Design review of an antibody Fv against a Gordonia SDR family oxidoreductase

The target was an SDR family NAD(P)-dependent oxidoreductase from Gordonia.

Target sequence: MMIGMHTAKHSFTDTVLVVTDGSPRSRTVIDQVLRSGRNAVVAGRHTRDLVSYVDAAVHDQVWAVVCDPADPTQIEALIERAATTMGPVIMVVDPAGQLHDVHSADRHVA

Starting Fv, with VH and VL each numbered sequentially: VH: EVQLVQSGAEVKKPGASVKVSCKASGYTYKFAMTHWVRQAPGQGLEWIGGIILRNGKTYYRRKFQGRVTMTADTSTSTVYMELSSLRSEDTAVYYCARDGGPFELLYDQLAYWGQGTLVTVSS VL: DVQVTQSPSSLSASVGDRVTITCRSSQSTSSSGGGYGISWYLHKPGKAPQLLIYDTSKRASGVPDRFSGSGSGTDFTLTISSLQPEDFATYYCLQSRDFTLTFGQGTKVEIK

Co-folded model of the target and the binder:
């Protein structure tokens, strides 16, 4: 059964979770995710590292959220919420090595 | 700045349905859940359910499963809650509320509230 | 279904008093399925509820520092360090689990 194009926008687009520290390296990773046509969740400790992703034109593709990357329950919750609101999280990218429990995060990706 | 504006008061007979709208103005973050909460006279706050504007996905309190339907219209930033098979105990003020600011959606906090819609169910 | 119980159901206090309200959940906030902190709300008749505390201990924008929250697991508290005239209201805690929300039954804070 063919699902209509409206469901394809929500159901089939994969999501990448990027743990940002606001650095140029993190911004480059996010840009690469977006150029690939995937959704991005941009998670960081500080709102100052997230504000550039809030504006309306790109926000259907990017969800910016404050979290503590050292707290694996927040990372788990974020992956589950991203799957619900955007599409399956297929990868977690942590350019600055902020994740406390890399194995837990890896276990929850689709 | 987010403002939630609800439709006006309704008077209904038992067995009817009611549909309440909640329109967001100002900044709207599509990934937020919009929730519906009611308070009957002399009672506490009661969560009914929620809907995500971006994809229309819904979560309902078990008590209301089968009687409530929530829908979303992304083009107008409006969500709707329809409650069917109304009873006198459904008389309440119905609020829409939205979780968090643009960065705090992880926490399921009800930071923004509509003005409330009184629904009266009487014979 | 999660059950959330507040204590006390009501209390009488004077301006300047320290007030503590507790919230107990039948299930821990640390389970899988989403963001988990207890939030606290103030509600007066005829007005929409107002968010005071989110994620257990974080004050919402514009909320005075006399309001504080603490707790973990299944047990949480809201503290008002010095009650003001505008603080006489009903207070609710709220727990999220598996994308569903459960309010406590409320605590009415009345003037003595």
């Amino acid at each position: 059964m063919m699902i209509g194009m409206h469901t394809a926008k929500h159901s089939f687009t994969d999501t990448v979770l990027v743990v940002t520290d606001g650095s140029p390296r993190s911004r480059t990773v996010i840009d690469q995710v977006l150029r690939s046509g995937r959704n991005a969740v941009v998670a960081g400790r500080h709102t100052r590292d997230l504000v550039s992703y809030v504006d309306a034109a790109v926000h259907d593709q990017v969800w910016a959220v404050v979290c503590d990357p050292a707290d694996p329950t927040q990372i788990e919750a974020l992956i589950e919420r991203a799957a619900t609101t955007m599409g399956p999280v297929i990868m977690v990218v942590d350019p600055a090595g902020q994740l406390h429990d890399v194995h837990s995060a890896d276990r929850h990706v689709a | 700045e987010v403002q939630l504006v609800q439709s006006g008061a309704e008077v209904k007979k038992p067995g009817a349905s009611v549909k309440v709208s909640c329109k967001a103005s100002g900044y709207t973050y599509k990934f937020a859940m919009t929730h519906w909460v009611r308070q009957a006279p002399g009672q506490g706050l009661e969560w009914i359910g929620g809907i995500i504007l971006r994809n229309g996905k819904t979560y309902y309190r078990r008590k209301f499963q089968g009687r409530v339907t929530m829908t979303a219209d992304t083009s107008t930033s409006t969500v709707y809650m329809e409650l069917s098979s109304l009873r006198s105990e459904d008389t309440a003020v119905y609020y829409c509320a939205r979780d968090g600011g643009p960065f705090e959606l992880l926490y399921d906090q009800l930071a923004y509230w509509g003005q409330g819609t009184l629904v009266t169910v009487s014979s | 279904d999660v059950q959330v119980t507040q204590s006390p159901s009501s209390l009488s206090a004077s301006v300047g008093d320290r007030v503590t309200i507790t919230c107990r959940s039948s299930q821990s906030t640390s389970s899988s399925g989403g963001g988990y902190g207890i939030s606290w709300y103030l509600h007066k008749p005829g007005k929409a509820p107002q968010l005071l505390i989110y994620d257990t201990s974080k004050r919402a924008s514009g909320v005075p520092d006399r309001f504080s929250g603490s707790g973990s697991g299944t047990d949480f508290t809201l503290t008002i360090s010095s009650l003001q005239p505008e603080d006489f209201a009903t207070y609710y805690c709220l727990q999220s689990r598996d994308f569903t929300l459960t309010f406590g039954q409320g605590t009415k804070v009345e003037i003595k």

All structures and binding outcomes described here were predicted by computation, and none was measured.

The first candidate carried VH I52L, in CDR-H2, and was predicted to bind far worse than the starting design, which remained the baseline. VH Ile52 had rested against target Thr85, and with leucine the Fv could not be placed reliably. The two side chains are equal in size and similarly hydrophobic, so the position of the branch probably mattered.

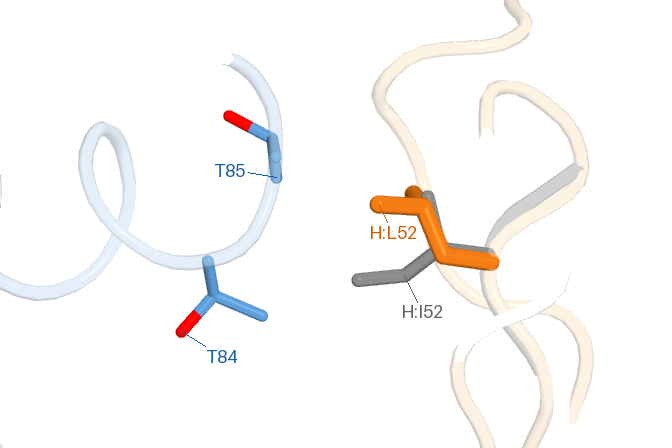
VH I52L beside target Thr84 and Thr85, with the old side chain in gray, the new one in orange and target residues in blue. Throughout, dashed lines are the polar contacts of just the one model drawn; the text counts only contacts that most of the models share.

VH F31P, in CDR-H1, gave far worse predicted binding and was dropped. The ring of VH Phe31 had lain against target His59, Asp60, Val62, Trp63 and Met86. Proline offers much less surface to this partly hydrophobic patch and also restricts the backbone. Either could have hurt in this design, but there was no dependable model of the complex to distinguish them.

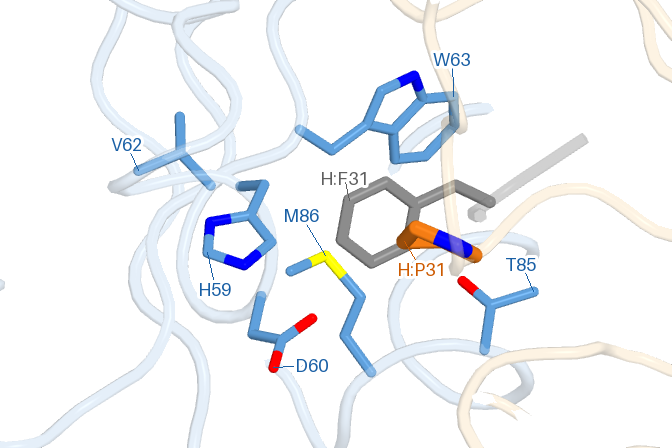
VH F31P with target His59, Asp60, Val62, Trp63, Thr85 and Met86.

With VH F103W, in CDR-H3, the Fv was predicted to bind far worse than the baseline. VH Phe103 had sat among target Thr47, Leu50, Val51, Val54, Ala64 and Val66, with its backbone hydrogen-bonded to that of Val66. The mutant had no well-defined binding mode. Tryptophan is hydrophobic enough for this largely aliphatic site, so its extra bulk was the likelier problem.

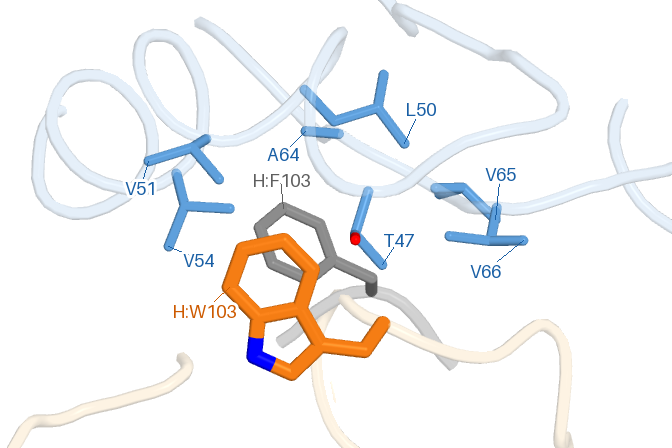
VH F103W among target Thr47, Leu50, Val51, Val54, Ala64, Val65 and Val66.

The next candidate, VH Y27H in CDR-H1, was predicted to bind worse and was set aside. VH Tyr27 had leaned on target Val54 and formed a hydrogen bond to its backbone. The shorter, more polar histidine may have been unable to do the same, although the mutant's placement was too uncertain to confirm this.

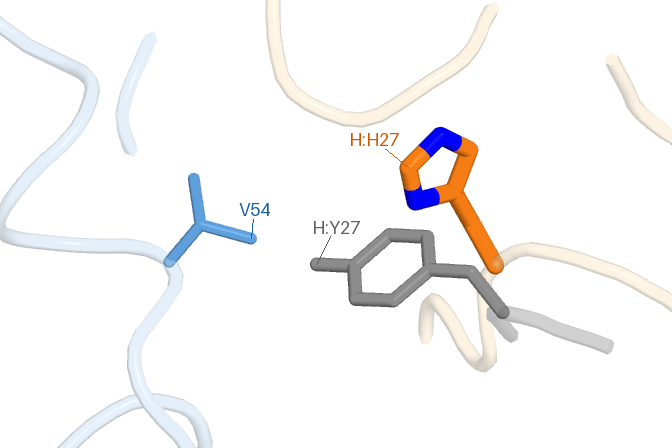
VH Y27H next to target Val54.

VH R54K, in CDR-H2, made predicted binding far worse. VH Arg54 had formed a salt bridge with target Asp60 and hydrogen bonds to the target backbone at Asp60, Thr85 and Met86. No trustworthy complex emerged with lysine. It preserves the charge but lacks the broad guanidinium group that can span several backbone carbonyls, which suggested that charge alone was insufficient. Arginine stayed.

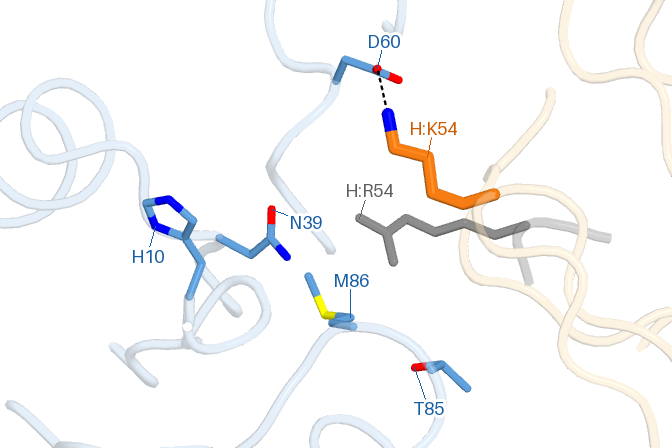
VH R54K with target His10, Asn39, Asp60, Thr85 and Met86.

The candidate with VL F99H, in CDR-L3, was predicted to bind about as well as the baseline. VL Phe99 had only grazed target Glu80, Arg81 and Thr84. Histidine settled against Thr84 and hydrogen-bonded to it, and VH Ile52 reached the same threonine. The new bond may only have repaid the cost of taking polar groups out of water. The mutation was not kept.

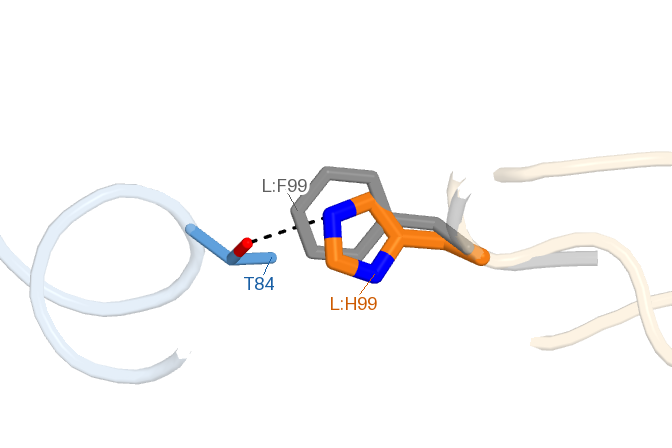
VL F99H near target Thr84, with the old binder superimposed on the new pose.

VH F103I, in CDR-H3, was predicted to bind better and became the baseline. Isoleucine retained the contacts with target Leu50, Val51 and Val54 but gave up those that phenylalanine had made with Thr47, Ala64 and Val66, including the backbone bond. The Fv shifted, and VH Glu104 gained a hydrogen bond to target Trp63 and a backbone pairing with Ala64. VH Tyr27 moved from target Val54 to Val58, while VH Phe31 lost target His59 and VH Arg54 lost its bond to target Met86. Together with the tryptophan result, this suggested that a compact aliphatic side chain suited the target helix and let CDR-H3 lie along the adjacent strand.

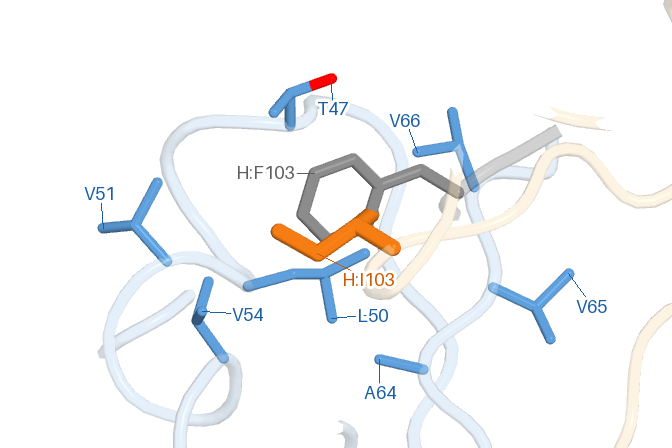
VH F103I among target Thr47, Leu50, Val51, Val54, Ala64, Val65 and Val66.

On this baseline, the CDR-H1 mutation VH F31P was predicted to bind far worse. VH Phe31 had covered target Asp60, Val62, Trp63, Thr85 and Met86, whereas proline reached only Met86. The Fv moved, VH Tyr27 exchanged target Val58 for His59, and VH Leu106 lost both its backbone pairing with target Val66 and its contact with Cys67. In this design the ring apparently helped to hold CDR-H3 in position as well, and it was retained.

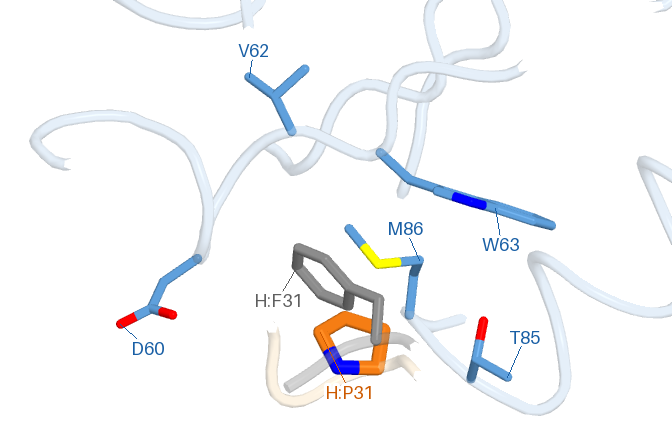
VH F31P with target Asp60, Val62, Trp63, Thr85 and Met86.

Predicted binding was far worse for VL Y36N, in CDR-L1, and the baseline stood. VL Tyr36 had touched target Gln74, but the much shorter asparagine found no lasting partner. VH Tyr27 also lost target Val58, and VH Leu106 lost target Cys67. The tyrosine may therefore have braced the interface beyond its own small contact.

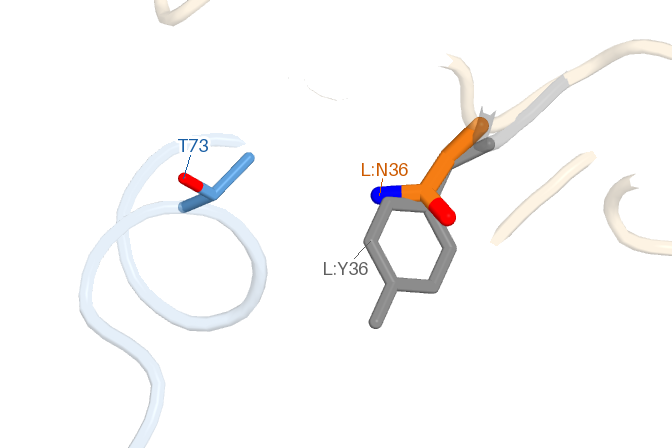
VL Y36N near target Thr73, with the old binder superimposed on the new pose.

VL S30E, also in CDR-L1, was predicted to bind worse and was dropped. VL Ser30 had hydrogen-bonded to target Asp71, while glutamate made no persistent contact, plausibly because the two carboxylates repelled each other. VH Arg54 regained its bond to the backbone of target Met86, but VH Leu106 lost its hold on target Val66 and Cys67, and VL Tyr36 came away from target Gln74.

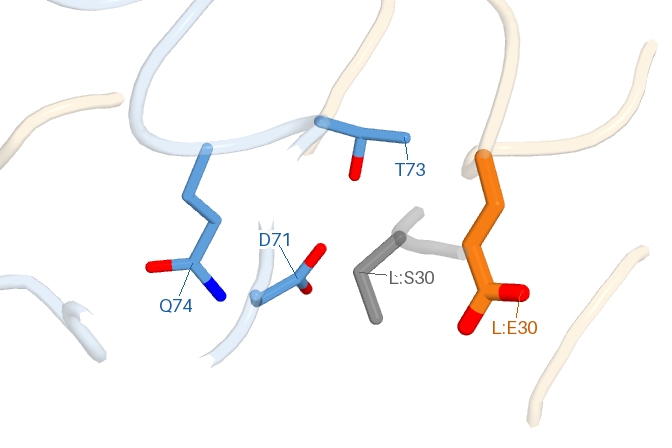
VL S30E with target Asp71, Thr73 and Gln74.

A candidate carrying VH E104Q, in CDR-H3, was predicted to bind better and replaced the baseline. Like glutamate, glutamine hydrogen-bonded to target Trp63 and paired its backbone with Ala64 and Val66. Elsewhere, VH Arg54 gained a hydrogen bond to target Asn39, and VH Leu105 loosened its contact with target Val66. The unchanged contacts at VH 104 did not explain the gain, though a neutral amide may have been cheaper to bury against this hydrophobic strand than a carboxylate.

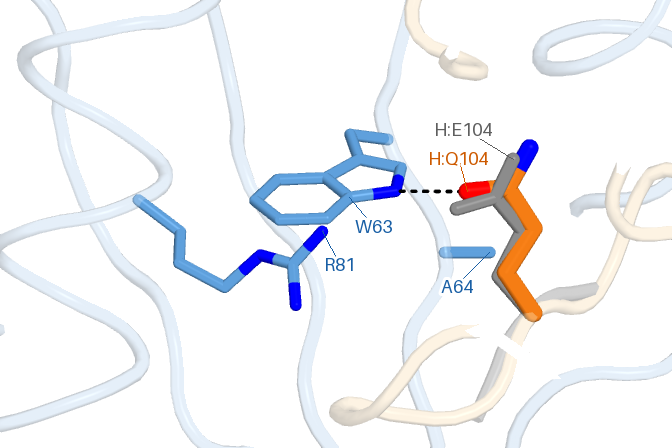
VH E104Q with target Trp63, Ala64 and Arg81.

VH N55L, in CDR-H2, led to far worse predicted binding and was not kept. VH Asn55 had hydrogen-bonded to the backbone of target Thr84, whereas leucine merely rested on Thr85. VH Lys57 gained contact with target Thr84, and VH Gln104 with target Trp63. However, VH Phe31 lost that tryptophan, VH Arg54 lost target Asn39, and VH Tyr27 slid from target Val58 to His59. The exposed backbone near the end of this target helix probably needed a polar partner.

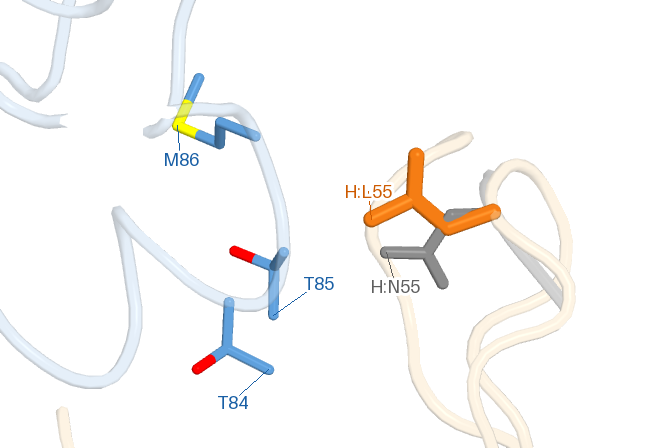
VH N55L beside target Thr84, Thr85 and Met86.

With VH L105N, in CDR-H3, the Fv was predicted to bind better, and this became the baseline. Leucine and asparagine alike only brushed target Val65 and Val66, so direct contacts did not account for the result. VH Tyr27 gained a hydrogen bond to the backbone of target Val58, and VH Gln104 traded its hydrogen bond to target Trp63 for packing against it. Asparagine may have suited the loop's shape, or a partly exposed position, better than leucine.

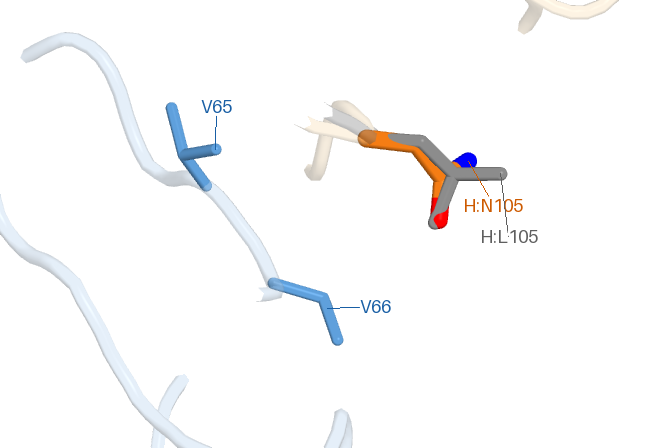
VH L105N next to target Val65 and Val66.

VH Y27M, in CDR-H1, left predicted binding essentially unchanged and was not adopted. VH Tyr27 had lain against target Val58 and hydrogen-bonded to the backbone of Ala57 and Val58. Methionine kept only the nonpolar contact, and VH Arg54 lost its bond to target Met86. A long hydrophobic side chain thus seemed sufficient here. That would also fit the poorer result with histidine, although histidine was tried on an earlier baseline.

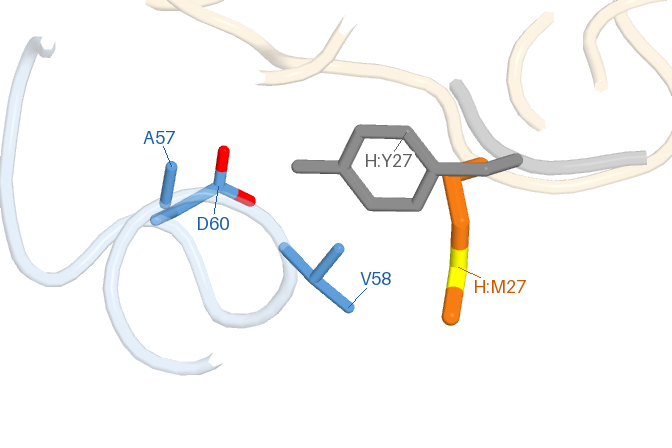
VH Y27M with target Ala57, Val58 and Asp60.

Applied to the current baseline, VH F31P in CDR-H1 was predicted to bind about equally well, and phenylalanine stayed. Of target Asp60, Val62, Trp63, Thr85 and Met86, proline again kept only Met86. VH Tyr27 lost its bond to target Val58, and VH Lys30 its salt bridge with target Asp60. VH Arg54, however, formed its own salt bridge with Asp60 and pressed against both Asp60 and Met86. This compensation, perhaps helped by the revised CDR-H3, may explain why a previously damaging mutation was now tolerated.

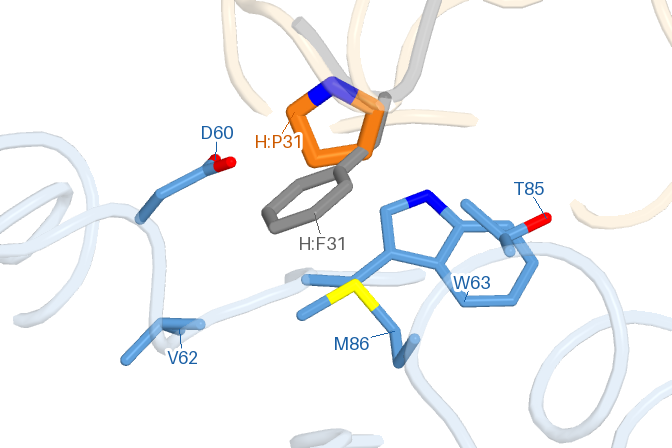
VH F31P with target Asp60, Val62, Trp63, Thr85 and Met86.

The best design overall combined VH F103I, E104Q and L105N. It was predicted to bind far better than the starting Fv, and its interface was modelled with confidence.

Final sequence: VH: EVQLVQSGAEVKKPGASVKVSCKASGYTYKFAMTHWVRQAPGQGLEWIGGIILRNGKTYYRRKFQGRVTMTADTSTSTVYMELSSLRSEDTAVYYCARDGGPIQNLYDQLAYWGQGTLVTVSS VL: DVQVTQSPSSLSASVGDRVTITCRSSQSTSSSGGGYGISWYLHKPGKAPQLLIYDTSKRASGVPDRFSGSGSGTDFTLTISSLQPEDFATYYCLQSRDFTLTFGQGTKVEIK

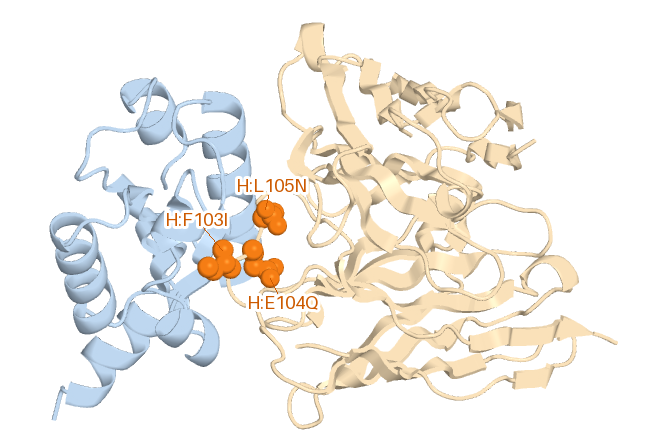
The final complex, with the target in pale blue, the Fv in pale orange and the side chains from VH F103I, E104Q and L105N as orange spheres.

Against this target, the predictions favored an interface built around CDR-H3. They preferred a compact aliphatic side chain at VH 103, facing target Thr47, Leu50, Val51 and Val54, with VH Pro102 alongside on Val54 and Val58. Neutral amides did better than an acid at VH 104 or leucine at VH 105. The backbones of VH Gln104 and Leu106 paired with the target strand carrying Ala64 and Val66, and candidates that lost VH Leu106 contacts fared worse. In the final model, VH Asp108 also formed a salt bridge with target Arg81, while VL Asp98 lay near the like charge of target Glu80. Neither position was varied.

Around that core, the predictions favored arginine at VH 54 and asparagine at VH 55 to bond with the target backbone from Thr84 to Met86, together with isoleucine at VH 52. VH 27 accepted tyrosine or methionine against target Val58, and VL 99 accepted phenylalanine or histidine. Phenylalanine was the safer choice at VH 31, where proline was tolerated only with all three CDR-H3 mutations present. VL Ser30 and Tyr36 were worth keeping, although neither appeared among the final contacts. The changes to avoid were extra bulk at VH 103, an acid near target Asp71, a hydrophobic replacement for VH Asn55, short polar substitutes for VH Tyr27 or VL Tyr36, and the seemingly conservative VH I52L and R54K.